How does an antibody get a hold on helices where greasy side chains lie among amides and charges? Burying the first kind is favorable, but burying the others costs them their water, and the binder has to offer partners in return. That was the problem posed by our target, a YlbF family regulator from Clostridia.

The target sequence: MAKDAITMFKEAAAQLQREEAYLALEGTRKKNDEDEALQQLIGDFNLARIDLNSELSKSADKDQDKVNELNVKVNQLYNDIMANQSMAAYNEAKAELESVMNYVNAIINTAVNGGDPMTVEEPQQGGCSGSCASCSGCH

The starting antibody Fv: VH: EVKLEESGGGLVQPGRSMKLSCVASGFIFDDKFINWVRQSPEKGLEWIAQIIDLFGQSETYYSDSVKGRFTISRDDSKSSVYLQMKNLRSEDMGIYYCTWSDYIFENWGQGTSVTVSS VL: DVVMTQTPLSLPVSLGDQASISCRSSQSLQLNNGQNLLHWYLQKPGQSPKLLIHRATNRASGVPDRFSGSGSGTDFTLKISRVEAEDLGVYFCSQSSITSTTFGGGTKLELK

In silico complex, binder last:
């Protein structure tokens, strides 16, 4: 039985899991888990979020000064996490894999609209796509 | 480029319900903010709802204007985010955008129009 | 809630003029490390908003250097050193947080 398109797509997806972009994402995720400074920041962030959500849930006795203080703390911790070198590497690996996913989408969309998928070049944008505003790596 | 496509808008009578969808292609959901933002002539840009999955923890947040009436949800298998809107009012009218990224609204869809009219 | 106030609401210009748009917040947006969680967007007619400046002073990729952001704490300014036709539209500022976001009311940059 000749391979149909669905089987070939499954095989291509399995091959993607063996390629550098996917493996880099796995490796950077592991490095995040092993970075104790990063894990402390994440723990502090999650605790501050719990405290903030607890205060926000109050109806009659909400302390707005405490809400403001916790918001500042939560945002500061988030920015510290995103500036961490291990986290920055993970986010870069994620962006690379997203670029591959968008390329695959462009190939498929060209084919279903009657174009030649073999001529599709990697989509490149002159401007920032999602990653430039999210981390310290945008400068 | 991440592509965001909203759908499900249209004409609806006050008090009725409507569900908006946003499909994202080429997007890995981990550690991302996903939002609905609406735009009207009277109020300008107004953040509506957020679903986040940050560092292994998932939460939702709503503006006071829609809390209790709107529900944000997601279906990762369909690369989709939804906004279920119940008990619609004339002040809910506008263009609804889906946004993806960190809490800086960098990636915007083209919007879907919601008209609330008797 | 944080209130964001933009002035002016409308800014008529001639091409080549310098333009300046103000955004004021009801609360400080400055983090302990000095960064400000204040962002600027341009919405051209018929389009969705696009990011211009993030964290008060940082141009997004592809944004010309005639755009500059300044300010800290509660008072912020967007400047355009020489207005070009493609700069016309509505400018918004925003503050963002993990649990909510607030936008300014907008400033329409339009030809005289």
């Amino acid at each position: 039985m000749a391979k149909d398109a669905i089987t070939m797509f499954k095989e291509a997806a399995a091959q993607l899991q063996r390629e550098e972009a996917y493996l880099a994402l796995e490796g950077t995720r592991k490095k995040n888990d092993e970075d104790e400074a990063l894990q402390q920041l994440i723990g502090d962030f999650n605790l501050a979020r719990i405290d903030l959500n607890s205060e926000l849930s109050k109806s009659a006795d909400k302390d707005q000064d405490k809400v403001n203080e916790l918001n500042v703390k939560v945002n500061q911790l988030y920015n510290d996490i995103m500036a961490n070198q291990s986290m920055a590497a993970y986010n870069e690996a994620k962006a690379e894999l997203e670029s591959v996913m968008n390329y695959v989408n462009a190939i498929i969309n060209t084919a279903v609209n009657g174009g030649d998928p073999m001529t599709v070049e990697e989509p490149q944008q002159g401007g920032c796509s999602g990653s430039c505003a999210s981390c310290s790596g945008c400068h | 480029e991440v592509k965001l496509e909203e759908s499900g808008g249209g004409l609806v009578q006050p008090g009725r319900s409507m569900k908006l969808s946003c499909v994202a292609s080429g997007f890995i959901f981990d550690d991302k903010f996903i939002n609905w933002v609406r735009q009207s002539p009277e109020k300008g840009l107004e953040w509506i709802a957020q679903i986040i999955d940050l560092f292994g923890q998932s939460e939702t947040y709503y503006s006071d204007s829609v809390k209790g009436r709107f529900t944000i949800s997601r279906d990762d298998s369909k690369s989709s985010v939804y906004l279920q809107m119940k008990n619609l009012r004339s002040e809910d009218m506008g263009i609804y955008y889906c946004t993806w990224s960190d809490y800086i609204f960098e990636n915007w869809g083209q919007g879907t129009s919601v008209t609330v009219s008797s | 809630d944080v209130v964001m106030t933009q002035t002016p609401l409308s800014l008529p210009v001639s091409l080549g003029d310098q333009a300046s748009i103000s955004c004021r917040s009801s609360q400080s947006l400055q983090l302990n490390n000095g960064q400000n969680l204040l962002h600027w967007y341009l919405q051209k007619p018929g389009q969705s908003p696009k990011l211009l400046i993030h964290r008060a002073t940082n141009r997004a990729s592809g944004v010309p250097d005639r755009f500059s952001g300044s300010g800290s704490g509660t008072d912020f300014t967007l400047k355009i050193s020489r207005v070009e036709a493609e700069d016309l539209g509505v400018y918004f500022c925003s503050q963002s947080s993990i649990t909510s976001t607030t936008f300014g009311g907008g400033t329409k940059l339009e030809l005289k």

HC and LC denote the antibody's heavy and light chains, each numbered sequentially. Each candidate was compared with its parent, the best design up to that point. All structures and binding effects were computed, and none was tested experimentally.

## Candidate 1

We began with HC D31V, HC E106T and LC S61M. HC D31 had grazed target Y90 and K94, while the other two brushed the target's glycine-rich loop. With these mutations, predicted binding went down sharply. No reliable pose emerged, and such faint original contacts did not explain the loss.

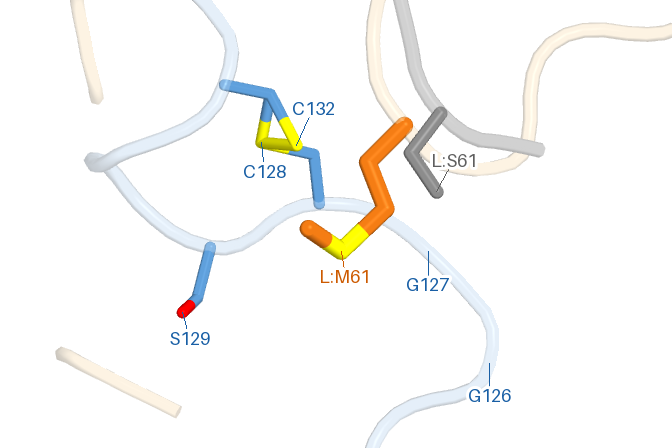
LC S61M, overlaid on the parent's pose near target G126 to S129, with the old side chain gray, the new orange and the target blue. These views use one predicted model apiece and draw its polar contacts as dashes; some don't hold up in repeat predictions, and the text doesn't count them.

## Candidate 2

LC T99I replaced a threonine resting on target L52. Once it was made, the modeled grip was about as tight as the parent's. The isoleucine also reached target N71, but the pose shifted and HC F55 lost target Y78, so gains and losses may have canceled.

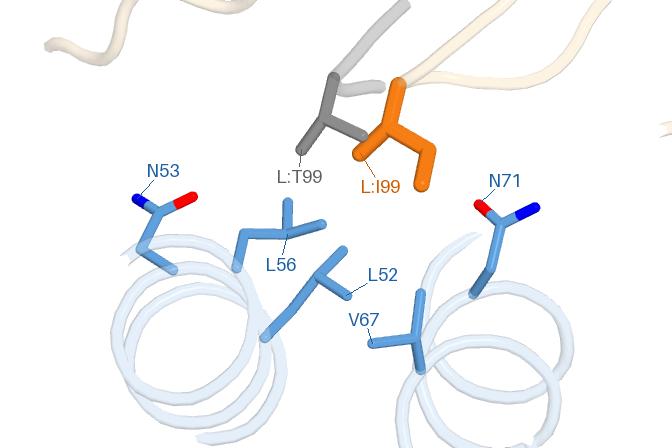
LC T99I beside target L52 and N71.

## Candidate 3

Next came HC L54S and HC E59D. The leucine had packed against target F45 and Y78, the glutamate against target R49. The pair probably left the antibody binding far less tightly, going by the prediction. Its placement became uncertain. Serine would cover those aromatic rings poorly, though the mutations were not separated here.

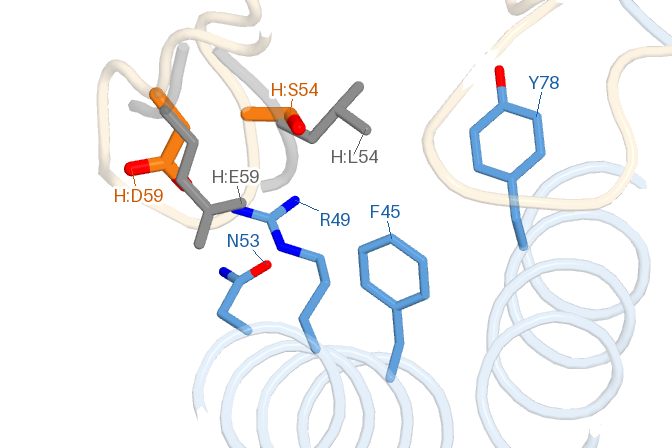
HC L54S and HC E59D, overlaid on the parent's pose near target F45, R49 and Y78.

## Candidate 4

This one combined HC D30W, HC D31Y and HC Y103N. HC D30 had formed a salt bridge with target R29, HC D31 made only glancing contacts, and HC Y103 hydrogen-bonded to target N75 and lay against Y78. Predicted affinity worsened greatly. There was no dependable pose, and the loss of either acid or of the ring could have contributed.

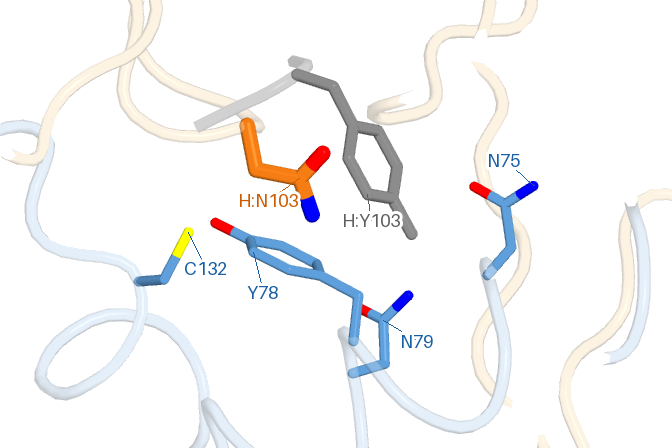
HC Y103N near target N75, Y78 and N79.

## Candidate 5

Here HC F55N accompanied HC E106D. The phenylalanine had nestled among target I42, F45, Y78, I81, M82 and M87, whereas the glutamate skimmed the target's loop. Following these mutations, the modeled complex showed impaired binding. It had no well-defined pose; a small amide plausibly suited that oily pocket badly.

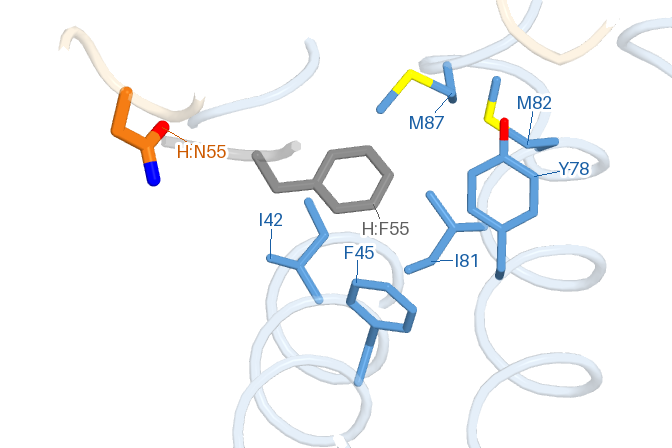
HC F55N, overlaid on the parent's pose among target I42, F45, Y78, I81, M82 and M87.

## Candidate 6

HC Q57N and HC E59Q altered residues lying against target N46 and R49, respectively, and HC E106I altered that marginal loop contact. Carrying all three, the antibody was essentially unchanged in predicted binding. In a shifted pose, HC N57 drew back while HC Q59 hydrogen-bonded to target N53, perhaps an even trade.

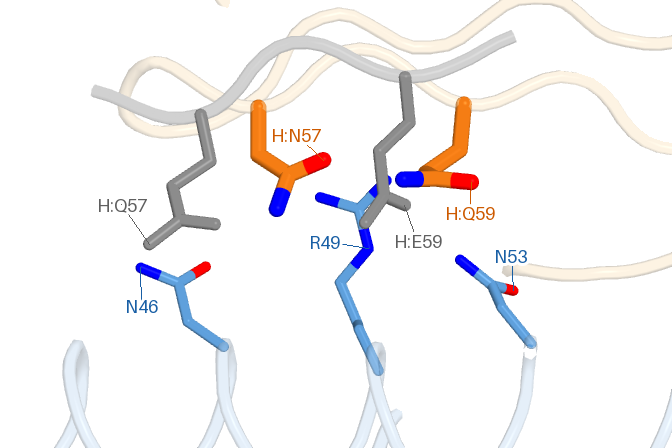
HC Q57N and HC E59Q beside target N46, R49 and N53.

## Candidate 7

HC F55L changed the residue in the hydrophobic pocket around target F45 and I81, this time alone. With leucine there, predicted binding went down. The pose was again unresolved. Since leucine is greasy too, the pocket probably needed the size or flat shape of the ring.

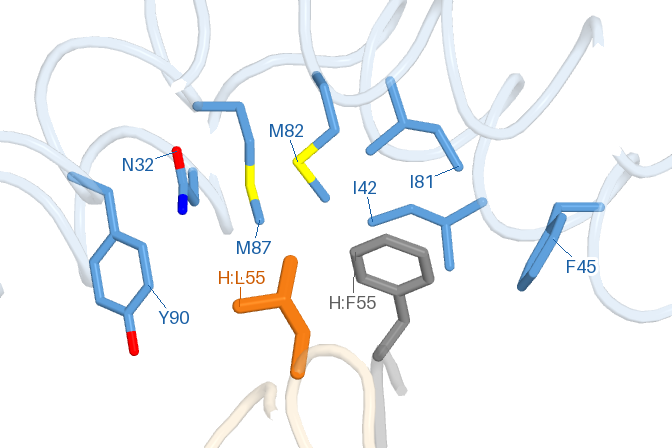
HC F55L among target I42, F45, I81, M82 and M87.

## Candidate 8

HC D30L and HC D31F replaced the aspartates near target R29 and K94. Once both were made, the expected grip was far looser than the parent's. No convincing pose remained. Every candidate that replaced HC D31 with a hydrophobic or aromatic residue fared badly, suggesting that this basic patch preferred acids, although that position never changed alone.

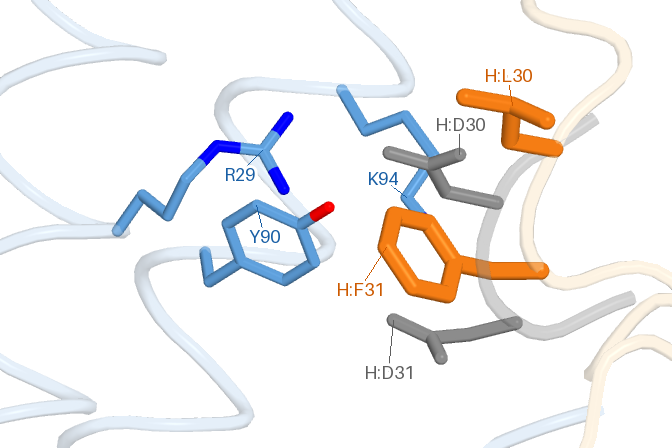
HC D30L and HC D31F, overlaid on the parent's pose near target R29, Y90 and K94.

## Candidate 9

HC I104Y enlarged a residue that scarcely reached target A133. By the prediction, it probably left the antibody binding more tightly, and this became the parent. The tyrosine itself held no steady target contact. The pose shifted, however, bringing HC D31 into a hydrogen bond with target Y90 and HC Q57 against R49, so the benefit may have been indirect.

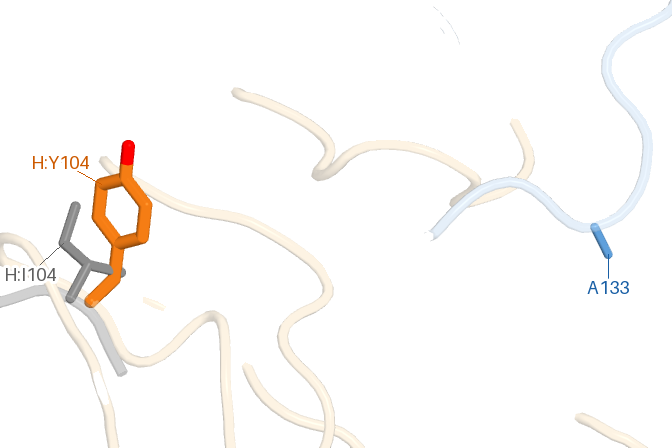
HC I104Y near target A133.

## Candidate 10

We then had HC Q57L, LC S96A and LC S97F. The glutamine had lain along target N46 and R49; the serines made little or no contact. Predicted affinity improved, and all three were carried forward.

HC L57 kept the backbone hydrogen bond to target R49 and reached I50, while LC F97 settled onto target V72 and N75. As the pose shifted, HC F27 and F29 took over packing near target K94 and E98, where HC I28 lost contacts. Added nonpolar burial was a likely reason, though no single mutation could be credited.

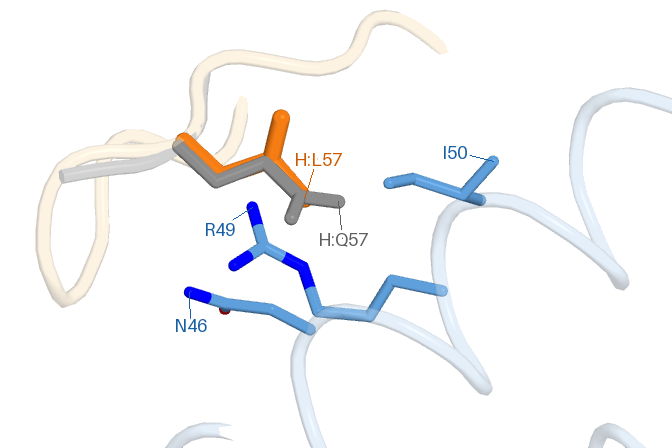
HC Q57L beside target N46, R49 and I50.

## Candidate 11

HC E59D returned, now with HC F105S. In this parent the glutamate rested on target N53, and the phenylalanine just grazed target S129. Following these mutations, the modeled complex showed improved binding, making it the new parent.

The shorter acid formed a salt bridge with target R49 and a hydrogen bond with N53, which HC Y61 now also bonded. HC K32 no longer crowded the like charge of target K94. Better polar pairing probably helped, though the serine may have contributed. This also pointed toward HC L54S in candidate 3, with the caveat that the parents differed.

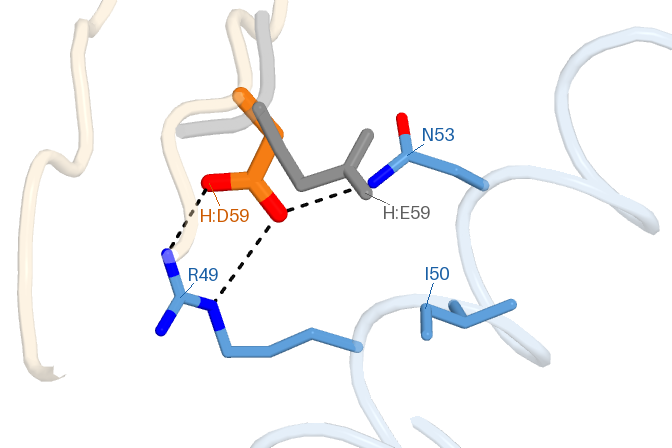
HC E59D beside target R49 and N53.

## Candidate 12

HC L57F and HC Y103W enlarged two contact residues. The leucine lay on target N46 and R49; the tyrosine now packed against target Y78, N79 and M82, with hydrogen bonds to Y78 and N79. Carrying both, the antibody was about level with the parent in predicted binding. New packing, including HC F57 on target I50, may have been offset by losing those hydrogen bonds and HC K32's salt bridge to target E98.

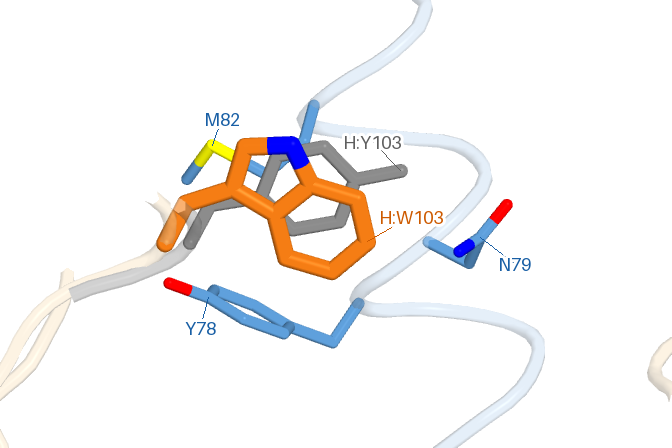
HC Y103W against target Y78, N79 and M82.

## Candidate 13

LC L31T changed a leucine on target Q76 and N79, and LC S61N a serine now hydrogen-bonded to the backbone of target G126 and S129. With both mutations, predicted binding stayed put. The threonine kept only target N79 and the asparagine held no lasting contact, suggesting that the lost interactions contributed little.

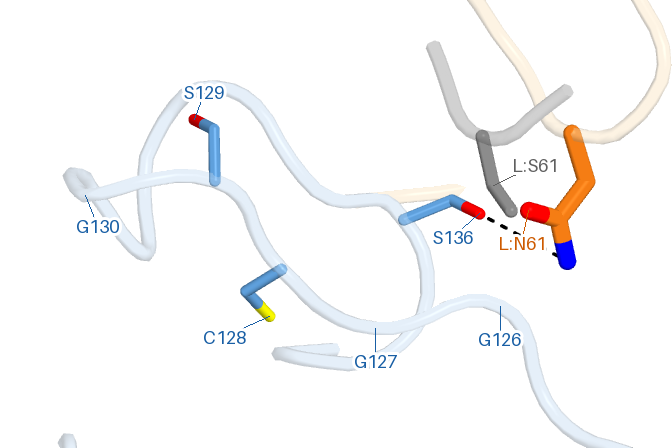
LC S61N near target G126 and S129.

## Candidate 14

HC S105T added a methyl group to a serine that brushed target G130. Once it was made, the computed grip matched the parent's closely. The threonine found no stable partner, consistent with a peripheral position.

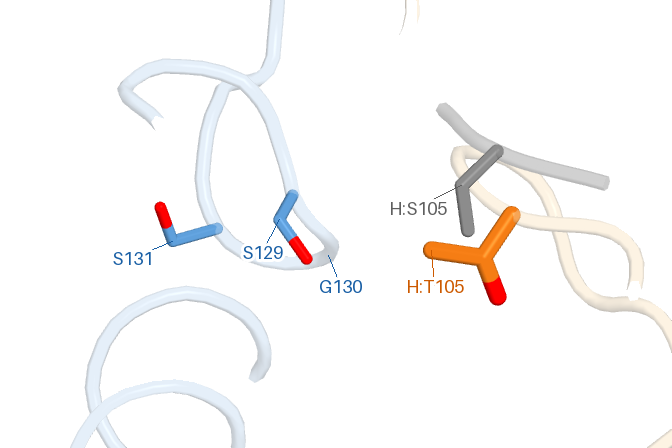
HC S105T near target S129, G130 and S131.

## Candidate 15

LC S61H replaced the serine bonded to target G126 and S129. In the model, it probably left the antibody binding just as tightly. The histidine traded those bonds for packing on target Q125, so this likely flexible loop again seemed undemanding.

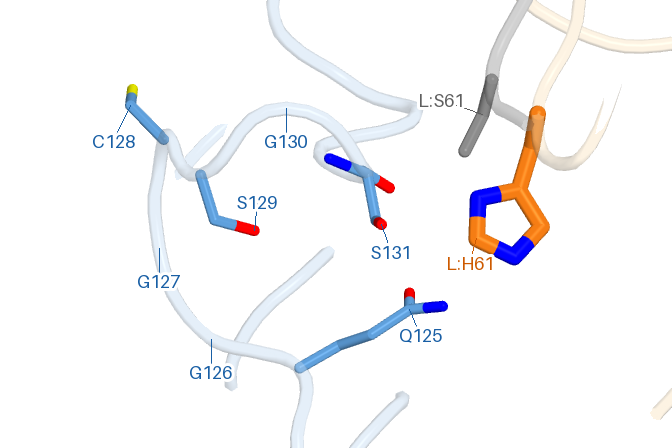
LC S61H beside target Q125, G126 and S129.

## The resulting design

Candidate 11 was the best overall, with far better predicted binding than the start. It carried HC Q57L, E59D, I104Y and F105S, together with LC S96A and S97F.

Its sequence: VH: EVKLEESGGGLVQPGRSMKLSCVASGFIFDDKFINWVRQSPEKGLEWIAQIIDLFGLSDTYYSDSVKGRFTISRDDSKSSVYLQMKNLRSEDMGIYYCTWSDYYSENWGQGTSVTVSS VL: DVVMTQTPLSLPVSLGDQASISCRSSQSLQLNNGQNLLHWYLQKPGQSPKLLIHRATNRASGVPDRFSGSGSGTDFTLKISRVEAEDLGVYFCSQAFITSTTFGGGTKLELK

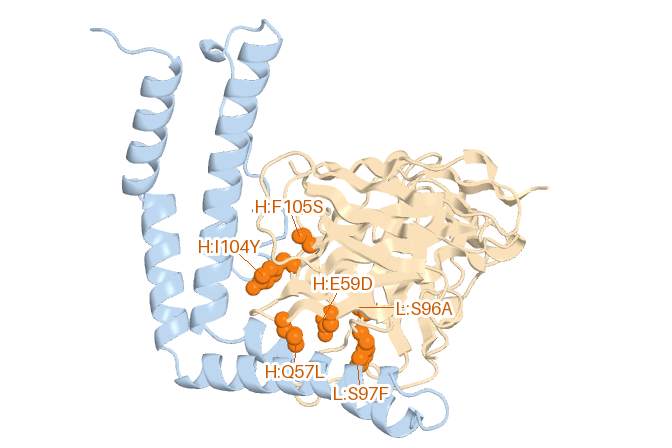
The final complex, with the target pale blue, the antibody pale orange and the mutated side chains as orange spheres.

So what did this target want? The predictions favored an aromatic ring at HC 55, in the pocket of target I42, F45, I81 and M87, with leucine at HC 54 and a large aromatic at HC 103 covering target Y78. The best models added nonpolar packing from HC L57 and LC F97, and tyrosine at HC 104 helped, perhaps indirectly. Around that core they favored matched charges: HC D59 with target R49, HC D31 with target K94, and HC K32 with target E98.

They argued against shrinking HC F55 and, less conclusively, against small polar residues at HC 54 or 103 and greasy replacements for HC D30 and D31. Adjusting contacts with the target's glycine-rich loop, at LC 61 or through HC S105T, brought no predicted gain.